# Editing a nanobody against Desulfovibrio TsaE

The target is the tRNA threonylcarbamoyladenosine biosynthesis protein TsaE from Desulfovibrio.

Target sequence: MAGIVLRNLEETRRMGRWLAAHLPGSGVRALLLRGPLGSGKTTLTSVLVQALPGGDEAEVASPSFTLCNHYPTTPPILHCDLYRSPGGLPDEILDGLENPAILTVVEWAEYLPPADLPEEILDISLQACEESRLITLQARGPGATALLQSLCAQWPESDG

Starting nanobody, numbered sequentially rather than by an antibody scheme: ELQLVESGGGLVQAGGSLTVSCAASGFTLSNYIMGWSRQAPGKERELVAYIKSSGKTGYEDTVKGRFTISRDNAKNTLYLQMNSLKPEDTAMYYCARAKAGTNIFIYWGQGTQVTVSG

Predicted starting complex, target first:
């Protein structure tokens, strides 16, 4: 588990680009995003998608009407938003989680039943602090754990 | 060895106040970015406040104006003063220390329970 202060929008964008560089091939099957409206979930997703091959033409928006959007990136991204979904996982999310070629990004993951979670996940809780974002990261599975360890070793710092 | 020991949790009525403390040992608290996180029942852990080595502070938006993070360098102790408490502030509160020279929190205490009733 790690906590990070993203000091401004550029650091949120840097996190998205870092994830784009390191999630492919890590073994992580799902990126779970938690937090209130305005916490930066969709911004982080947008930067991640746009930094992947094939993503510069993607129109990333919250998929609240459709529940899920597909982006033709490498790897392909299934982007789901559970804000308006009553409990349970739609079949589309389950299909994405079972396909190792797809990276599944879930916003409002607070609504995911714990029993439906895959073994390899990176879970990010985001909270707003004016222009900053306070994030807490948890890894489940050996691939996600190695990824989080790499983030903590490589993430640029410091305040002094 | 590095240790973070929280105390001061308890049951408090909505609208009340409570201060939680974190006794640090094995390092000089003022040389690091320190923070408080919380984990409500059924929810993920989230940062709520931090204090930099410079003394500059930051707060998550829902606690800003109600919570104050502070430190006593002579006692090597971190504090979180919580005012105007609400039932949604009910959580286990954890002291956090950042990795040296960074804003990455990887050291955590065992936590102290704060329960807000009413």
């Amino acid at each position: 588990m790690a906590g990070i202060v993203l000091r401004n929008l550029e650091e949120t964008r840097r996190m998205g680009r870092w994830l784009a560089a390191h999630l492919p091939g890590s073994g992580v099957r799902a990126l779970l995003l938690r937090g209130p409206l305005g916490s930066g979930k969709t911004t982080l997703t947008s930067v991640l998608v746009q930094a992947l091959p094939g993503g510069d033409e993607a129109e990333v928006a919250s998929p609240s009407f459709t529940l899920c959007n597909h982006y033709p990136t490498t790897p392909p991204i299934l982007h789901c938003d559970l804000y308006r979904s009553p409990g349970g996982l739609p079949d589309e999310i389950l299909d994405g989680l079972e396909n190792p070629a797809i990276l599944t990004v879930v916003e409002w993951a607070e609504y995911l039943p714990p029993a439906d979670l895959p073994e390899e996940i990176l879970d990010i809780s985001l909270q707003a602090c004016e222009e900053s974002r306070l994030i807490t990261l948890q890894a489940r599975g050996p691939g996600a754990t190695a990824l989080l360890q790499s983030l903590c070793a490589q993430w640029p710092e410091s305040d002094g | 060895e590095l240790q973070l020991v929280e105390s001061g949790g308890g049951l408090v009525q909505a609208g009340g106040s409570l201060t939680v403390s974190c006794a640090a040992s094995g390092f000089t608290l003022s040389n690091y970015i320190m923070g408080w996180s919380r984990q409500a029942p059924g929810k993920e852990r989230e940062l709520v406040a931090y204090i930099k080595s410079s003394g500059k502070t930051g707060y998550e938006d829902t606690v800003k104006g109600r919570f104050t993070i502070s430190r006593d360098n002579a006692k090597n102790t971190l504090y979180l003063q919580m005012n105007s408490l609400k039932p949604e502030d009910t959580a286990m509160y954890y002291c956090a220390r950042a990795k040296a020279g960074t804003n990455i929190f990887i050291y955590w205490g065992q936590g102290t329970q704060v329960t807000v009733s009413g």

Every structure and every change in binding described here is a computed prediction, not a measurement.

## Mutant 1: N103M and F105Y

Both edits fall in the binder's CDR3 loop, where Asn103 and Phe105 lie against target Val5 and Gly3, respectively, and form backbone-to-backbone hydrogen bonds with them. Compared with the template (the best design so far, here the starting nanobody), this mutant is predicted to bind far worse.

It cannot be placed reliably on the target, so its contacts are unknown. Either edit, or both, could be responsible.

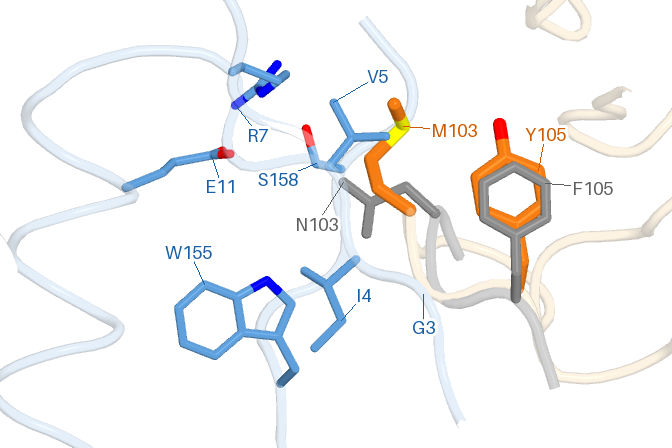
N103M and F105Y, with old side chains gray, new ones orange and target residues blue, including Gly3, Ile4 and Val5. Here and below, any dashes link polar atoms that lie close in one sampled model; the text counts only contacts that most of the models share.

## Mutant 2: A100S

Ala100, also in CDR3, makes no lasting contact with the target. The A100S variant is predicted to bind about as well as the template.

Serine finds no steady partner either, which may explain why the added hydroxyl matters little. Binder Thr102 loses its contact with target Glu157 at no evident cost. The edit is not kept.

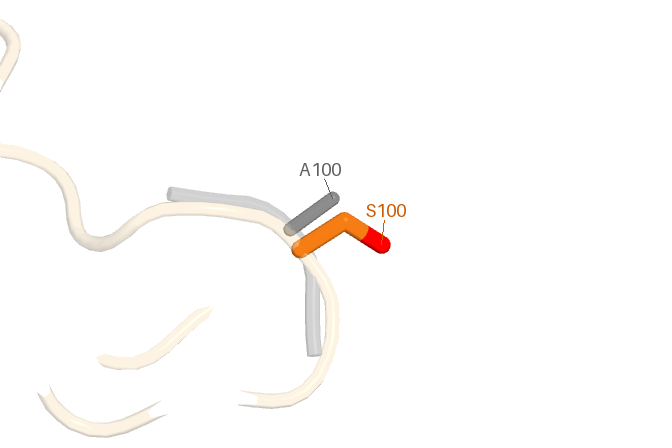
The A100S edit, with no target residue near enough to draw.

## Mutant 3: I104Y

In CDR3, Ile104 nestles against target Ile4, Cys152 and Trp155. Against the template, I104Y is predicted to leave the nanobody a far poorer binder.

No trustworthy bound structure emerges. Those target residues form a hydrophobic patch, and tyrosine's ring and hydroxyl may need more room than it offers.

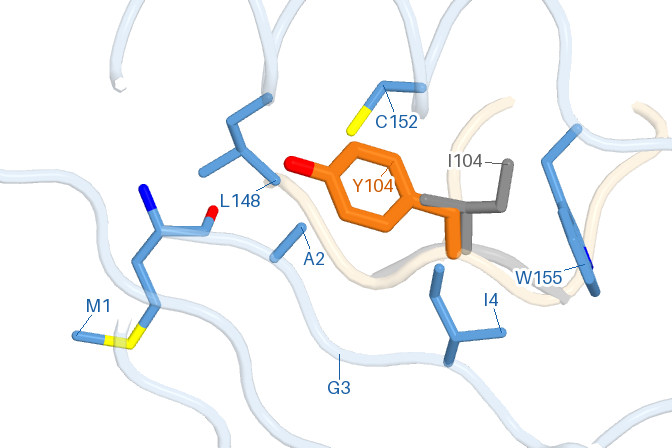
I104Y laid onto the template's pose, near target Ile4, Leu148, Cys152 and Trp155.

## Mutant 4: I104N

This edit replaces the same isoleucine, on the same patch, with a polar residue of similar size. The predicted consequence of I104N is greatly weakened binding.

The mutant's placement is uncertain. Bulk is an unlikely cause here; more plausibly, the amide would give up water without finding good hydrogen-bond partners among nonpolar side chains.

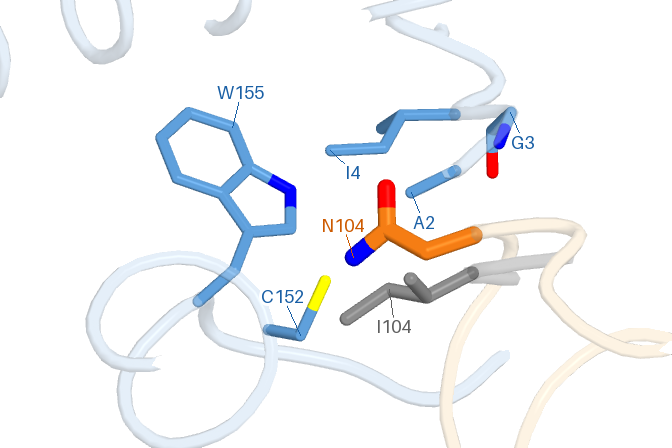
I104N laid onto the template's pose, beside target Ile4, Cys152 and Trp155.

## Mutant 5: Y50S

Tyr50, in CDR2, rests on the target strand residues Val5 and Leu134. In the Y50S variant, predicted recognition of the target is far poorer than in the template.

There is no dependable complex to inspect. Serine is probably too short to cover the nonpolar surface that the tyrosine ring reaches.

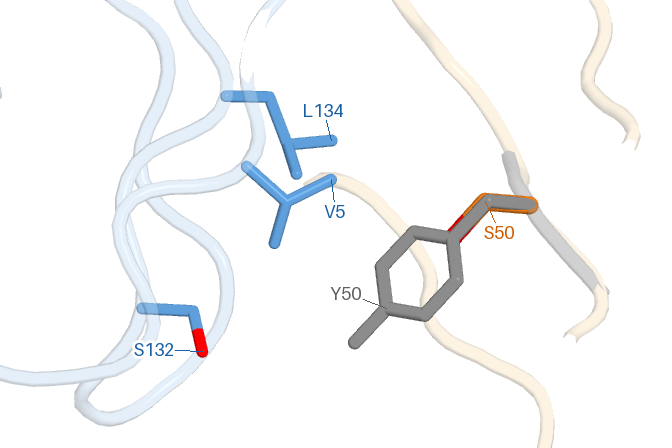
Y50S laid onto the template's pose, with target Val5, Ser132 and Leu134.

## Mutant 6: Y50D and K52T

Here Tyr50, the partner of target Val5 and Leu134, becomes aspartate, while its CDR2 neighbour Lys52, which only grazes target Asp159, becomes threonine. The pair comes out far worse than the template in predicted binding.

The prediction settles on no clear arrangement. Trading a ring for a short, charged group beside nonpolar residues is a plausible cause, although the effect of K52T cannot be separated out.

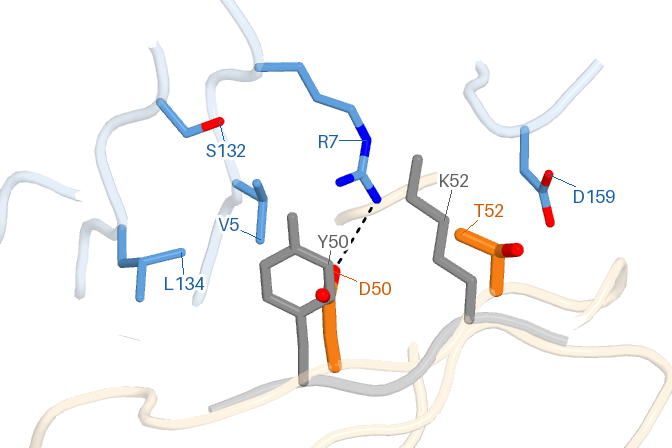
Y50D and K52T, with target residues including Val5, Leu134 and Asp159.

## Mutant 7: I104E

Glutamate now replaces binder Ile104, which contacts target Ile4, Cys152 and Trp155. The I104E variant is modelled as a much weaker binder than the template.

Its contacts cannot be assigned with confidence. Stripping water from a carboxylate is costly, and this hydrophobic patch probably offers little in return.

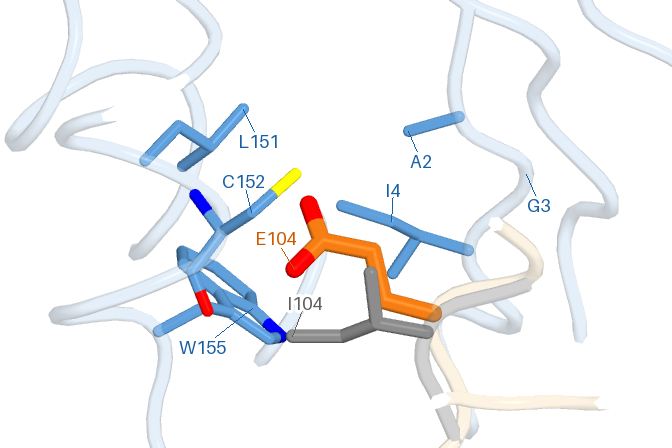
I104E laid onto the template's pose, near target Ile4, Leu151, Cys152 and Trp155.

## Mutant 8: F105Y

This edit adds a hydroxyl to binder Phe105, which lies over target Gly3 and pairs with its backbone. Against the template, F105Y is predicted to make a far poorer binder.

No reliable binding geometry is found. Glycine has no side chain, so a ring can lie close against it, and this setting may not accommodate an extra polar group. F105Y alone is therefore enough to account for mutant 1.

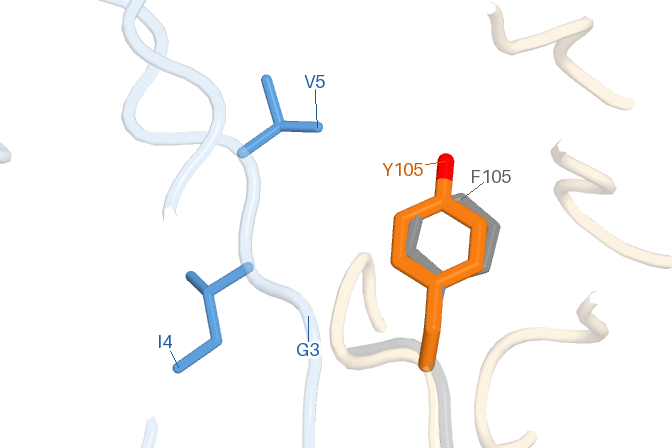
F105Y beside target Gly3, Ile4 and Val5.

## Mutant 9: T102E and I104F

In CDR3, Thr102 touches target Glu157, and Ile104 sits on target Ile4, Cys152 and Trp155. The expected consequence of editing both is a large loss of binding.

The bound position is unresolved. Phenylalanine is hydrophobic but may be too bulky, and the new glutamate could repel target Glu157. This mutant does not distinguish between these explanations.

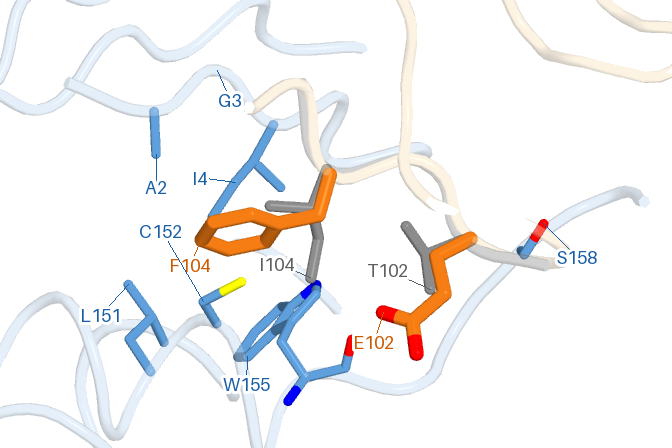
T102E and I104F, with target residues including Ile4, Cys152, Trp155 and Ser158.

## Mutant 10: N103M and F105S

Binder Asn103 and Phe105, paired with target Val5 and Gly3, become methionine and serine. In this variant, computed recognition of the target falls far below that of the template.

No convincing complex results. Serine can still make backbone hydrogen bonds, so loss of the ring's packing is a reasonable suspect, though F105S is not tested alone.

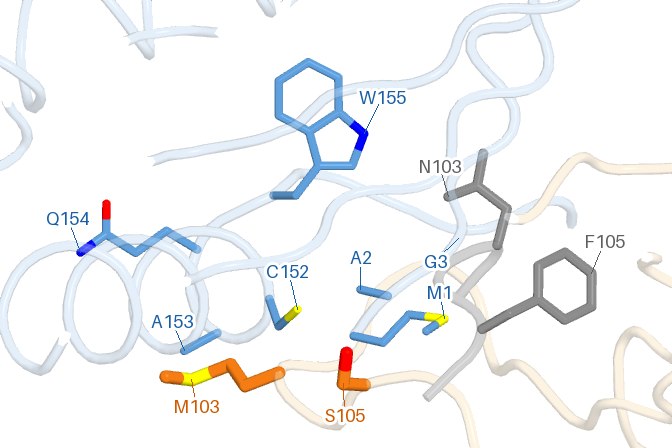
N103M and F105S laid onto the template's pose, with target residues including Ala2, Gly3, Cys152 and Trp155.

## Mutant 11: I104V

Binder Ile104, on the patch formed by target Ile4, Cys152 and Trp155, is shortened by one carbon. Set beside the template, I104V is predicted to bind better.

Valine keeps the same partners, and binder Ile106 now also touches target Cys152. A smaller side chain that remains branched and nonpolar may let the loop settle more snugly. This mutant becomes the template.

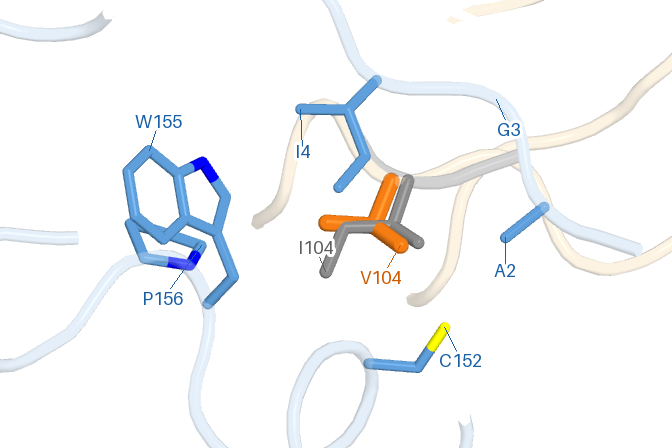
I104V among target residues including Ile4, Cys152, Trp155 and Pro156.

## Mutant 12: F105N

Asparagine replaces binder Phe105, which covers target Gly3 and hydrogen-bonds to it through the backbone. The F105N variant is expected to be a far weaker binder than the template.

Its position on the target is uncertain. Together with the tyrosine and serine mutants, it suggests that this site prefers a wholly nonpolar ring.

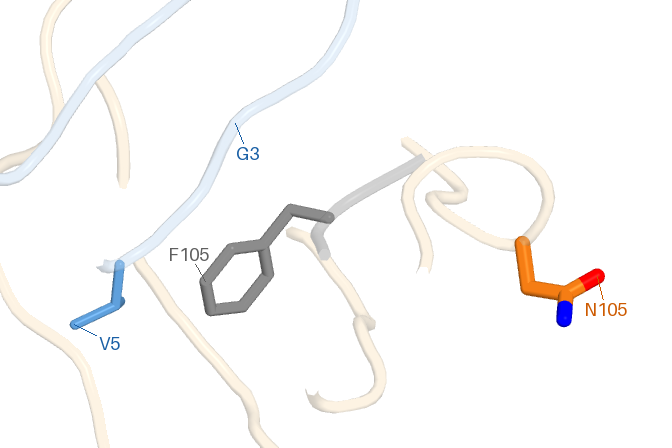
F105N laid onto the template's pose, with target Gly3 and Val5.

## Mutant 13: K99Y and V104Y

In CDR3, Lys99 hydrogen-bonds to the backbone of target Cys152 and Ala153, while Val104 occupies the hydrophobic patch. Against the template, tyrosines at both positions are predicted to leave a much poorer binder.

The model offers no firm placement. Tyrosine at 104 was already damaging alone and may suffice here, so the cost of losing the lysine remains unknown.

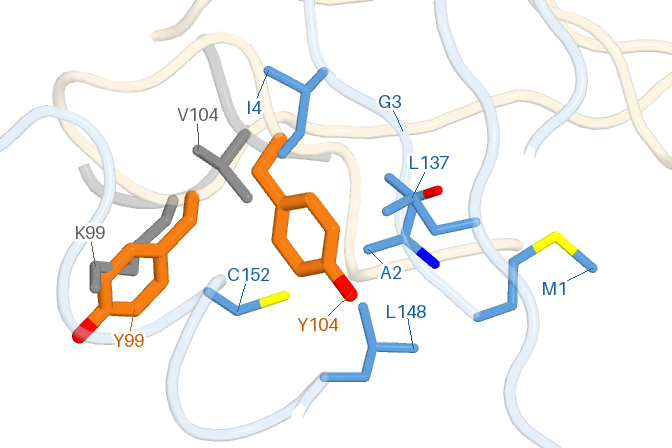
K99Y and V104Y laid onto the template's pose, near target Ile4, Leu137, Leu148 and Cys152.

## Mutant 14: I33L and A100S

Neither Ile33 in CDR1 nor Ala100 in CDR3 touches the target consistently. The predicted consequence of I33L with A100S is greatly strengthened binding.

Leu33 just brushes target Val5, and Ser100 has no steady partner, so the contacts do not explain a gain this large. A100S alone made little difference, which points toward I33L, but that was on an earlier template and the edits may act together. Both join I104V in the new template.

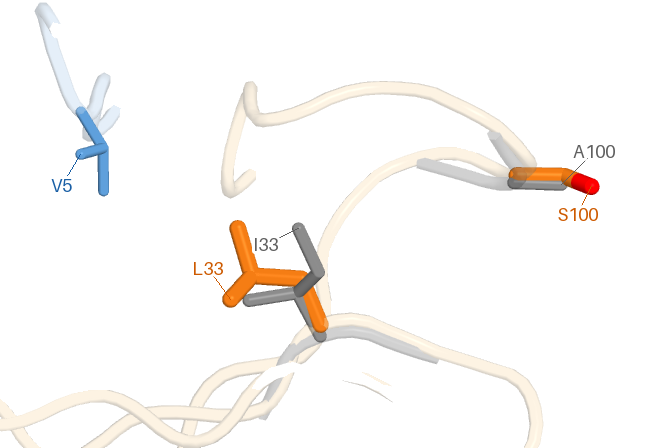
I33L and A100S, with target Val5.

## Mutant 15: N103M

Binder Asn103 rests on target Val5 and hydrogen-bonds to its backbone through both main chain and side chain. In the N103M variant, predicted recognition of the target is about equal to that of the template.

Methionine loses the side-chain hydrogen bond, keeps the backbone pairing and packing with Val5, and reaches target Arg7 and Ser158. These changes may offset one another, which fits position 105 being the problem in mutants 1 and 10. The edit is not kept.

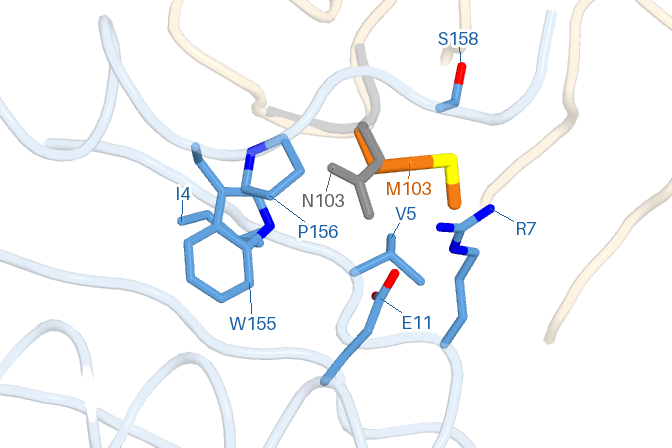
N103M, with target residues including Val5, Arg7 and Ser158.

## The final design and what TsaE favors

The best design is mutant 14, carrying I33L, A100S and I104V. It is predicted to bind far better than the starting nanobody, with moderate confidence in the modelled interface.

Final sequence: ELQLVESGGGLVQAGGSLTVSCAASGFTLSNYLMGWSRQAPGKERELVAYIKSSGKTGYEDTVKGRFTISRDNAKNTLYLQMNSLKPEDTAMYYCARAKSGTNVFIYWGQGTQVTVSG

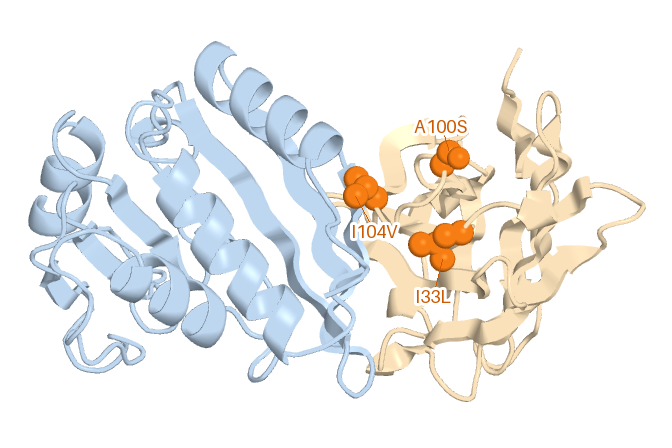
The whole final complex, with the target pale blue, the binder pale orange and side chains that differ from the start as orange spheres.

The predictions favor a CDR3 whose backbone pairs with target Gly3 and Val5, supported by closely fitting nonpolar side chains. Binder position 104 does best with a small, branched hydrophobe, valine ahead of isoleucine, against target Ile4, Cys152 and Trp155. Position 105 favors phenylalanine, and position 50 favors keeping tyrosine over target Val5 and Leu134. Position 103 accepts asparagine or methionine, and Leu33 with Ser100 is favored despite little direct contact.

The nanobody's framework also contributes in the model: Glu46, Leu47, Lys64 and Trp108 meet target Gln127, Leu134, Glu130 and Met1, respectively, although no edit tests them.

The predictions argue against aromatic, polar or charged residues at binder position 104, polar groups at 105 (even tyrosine's hydroxyl), and short polar or acidic side chains at 50.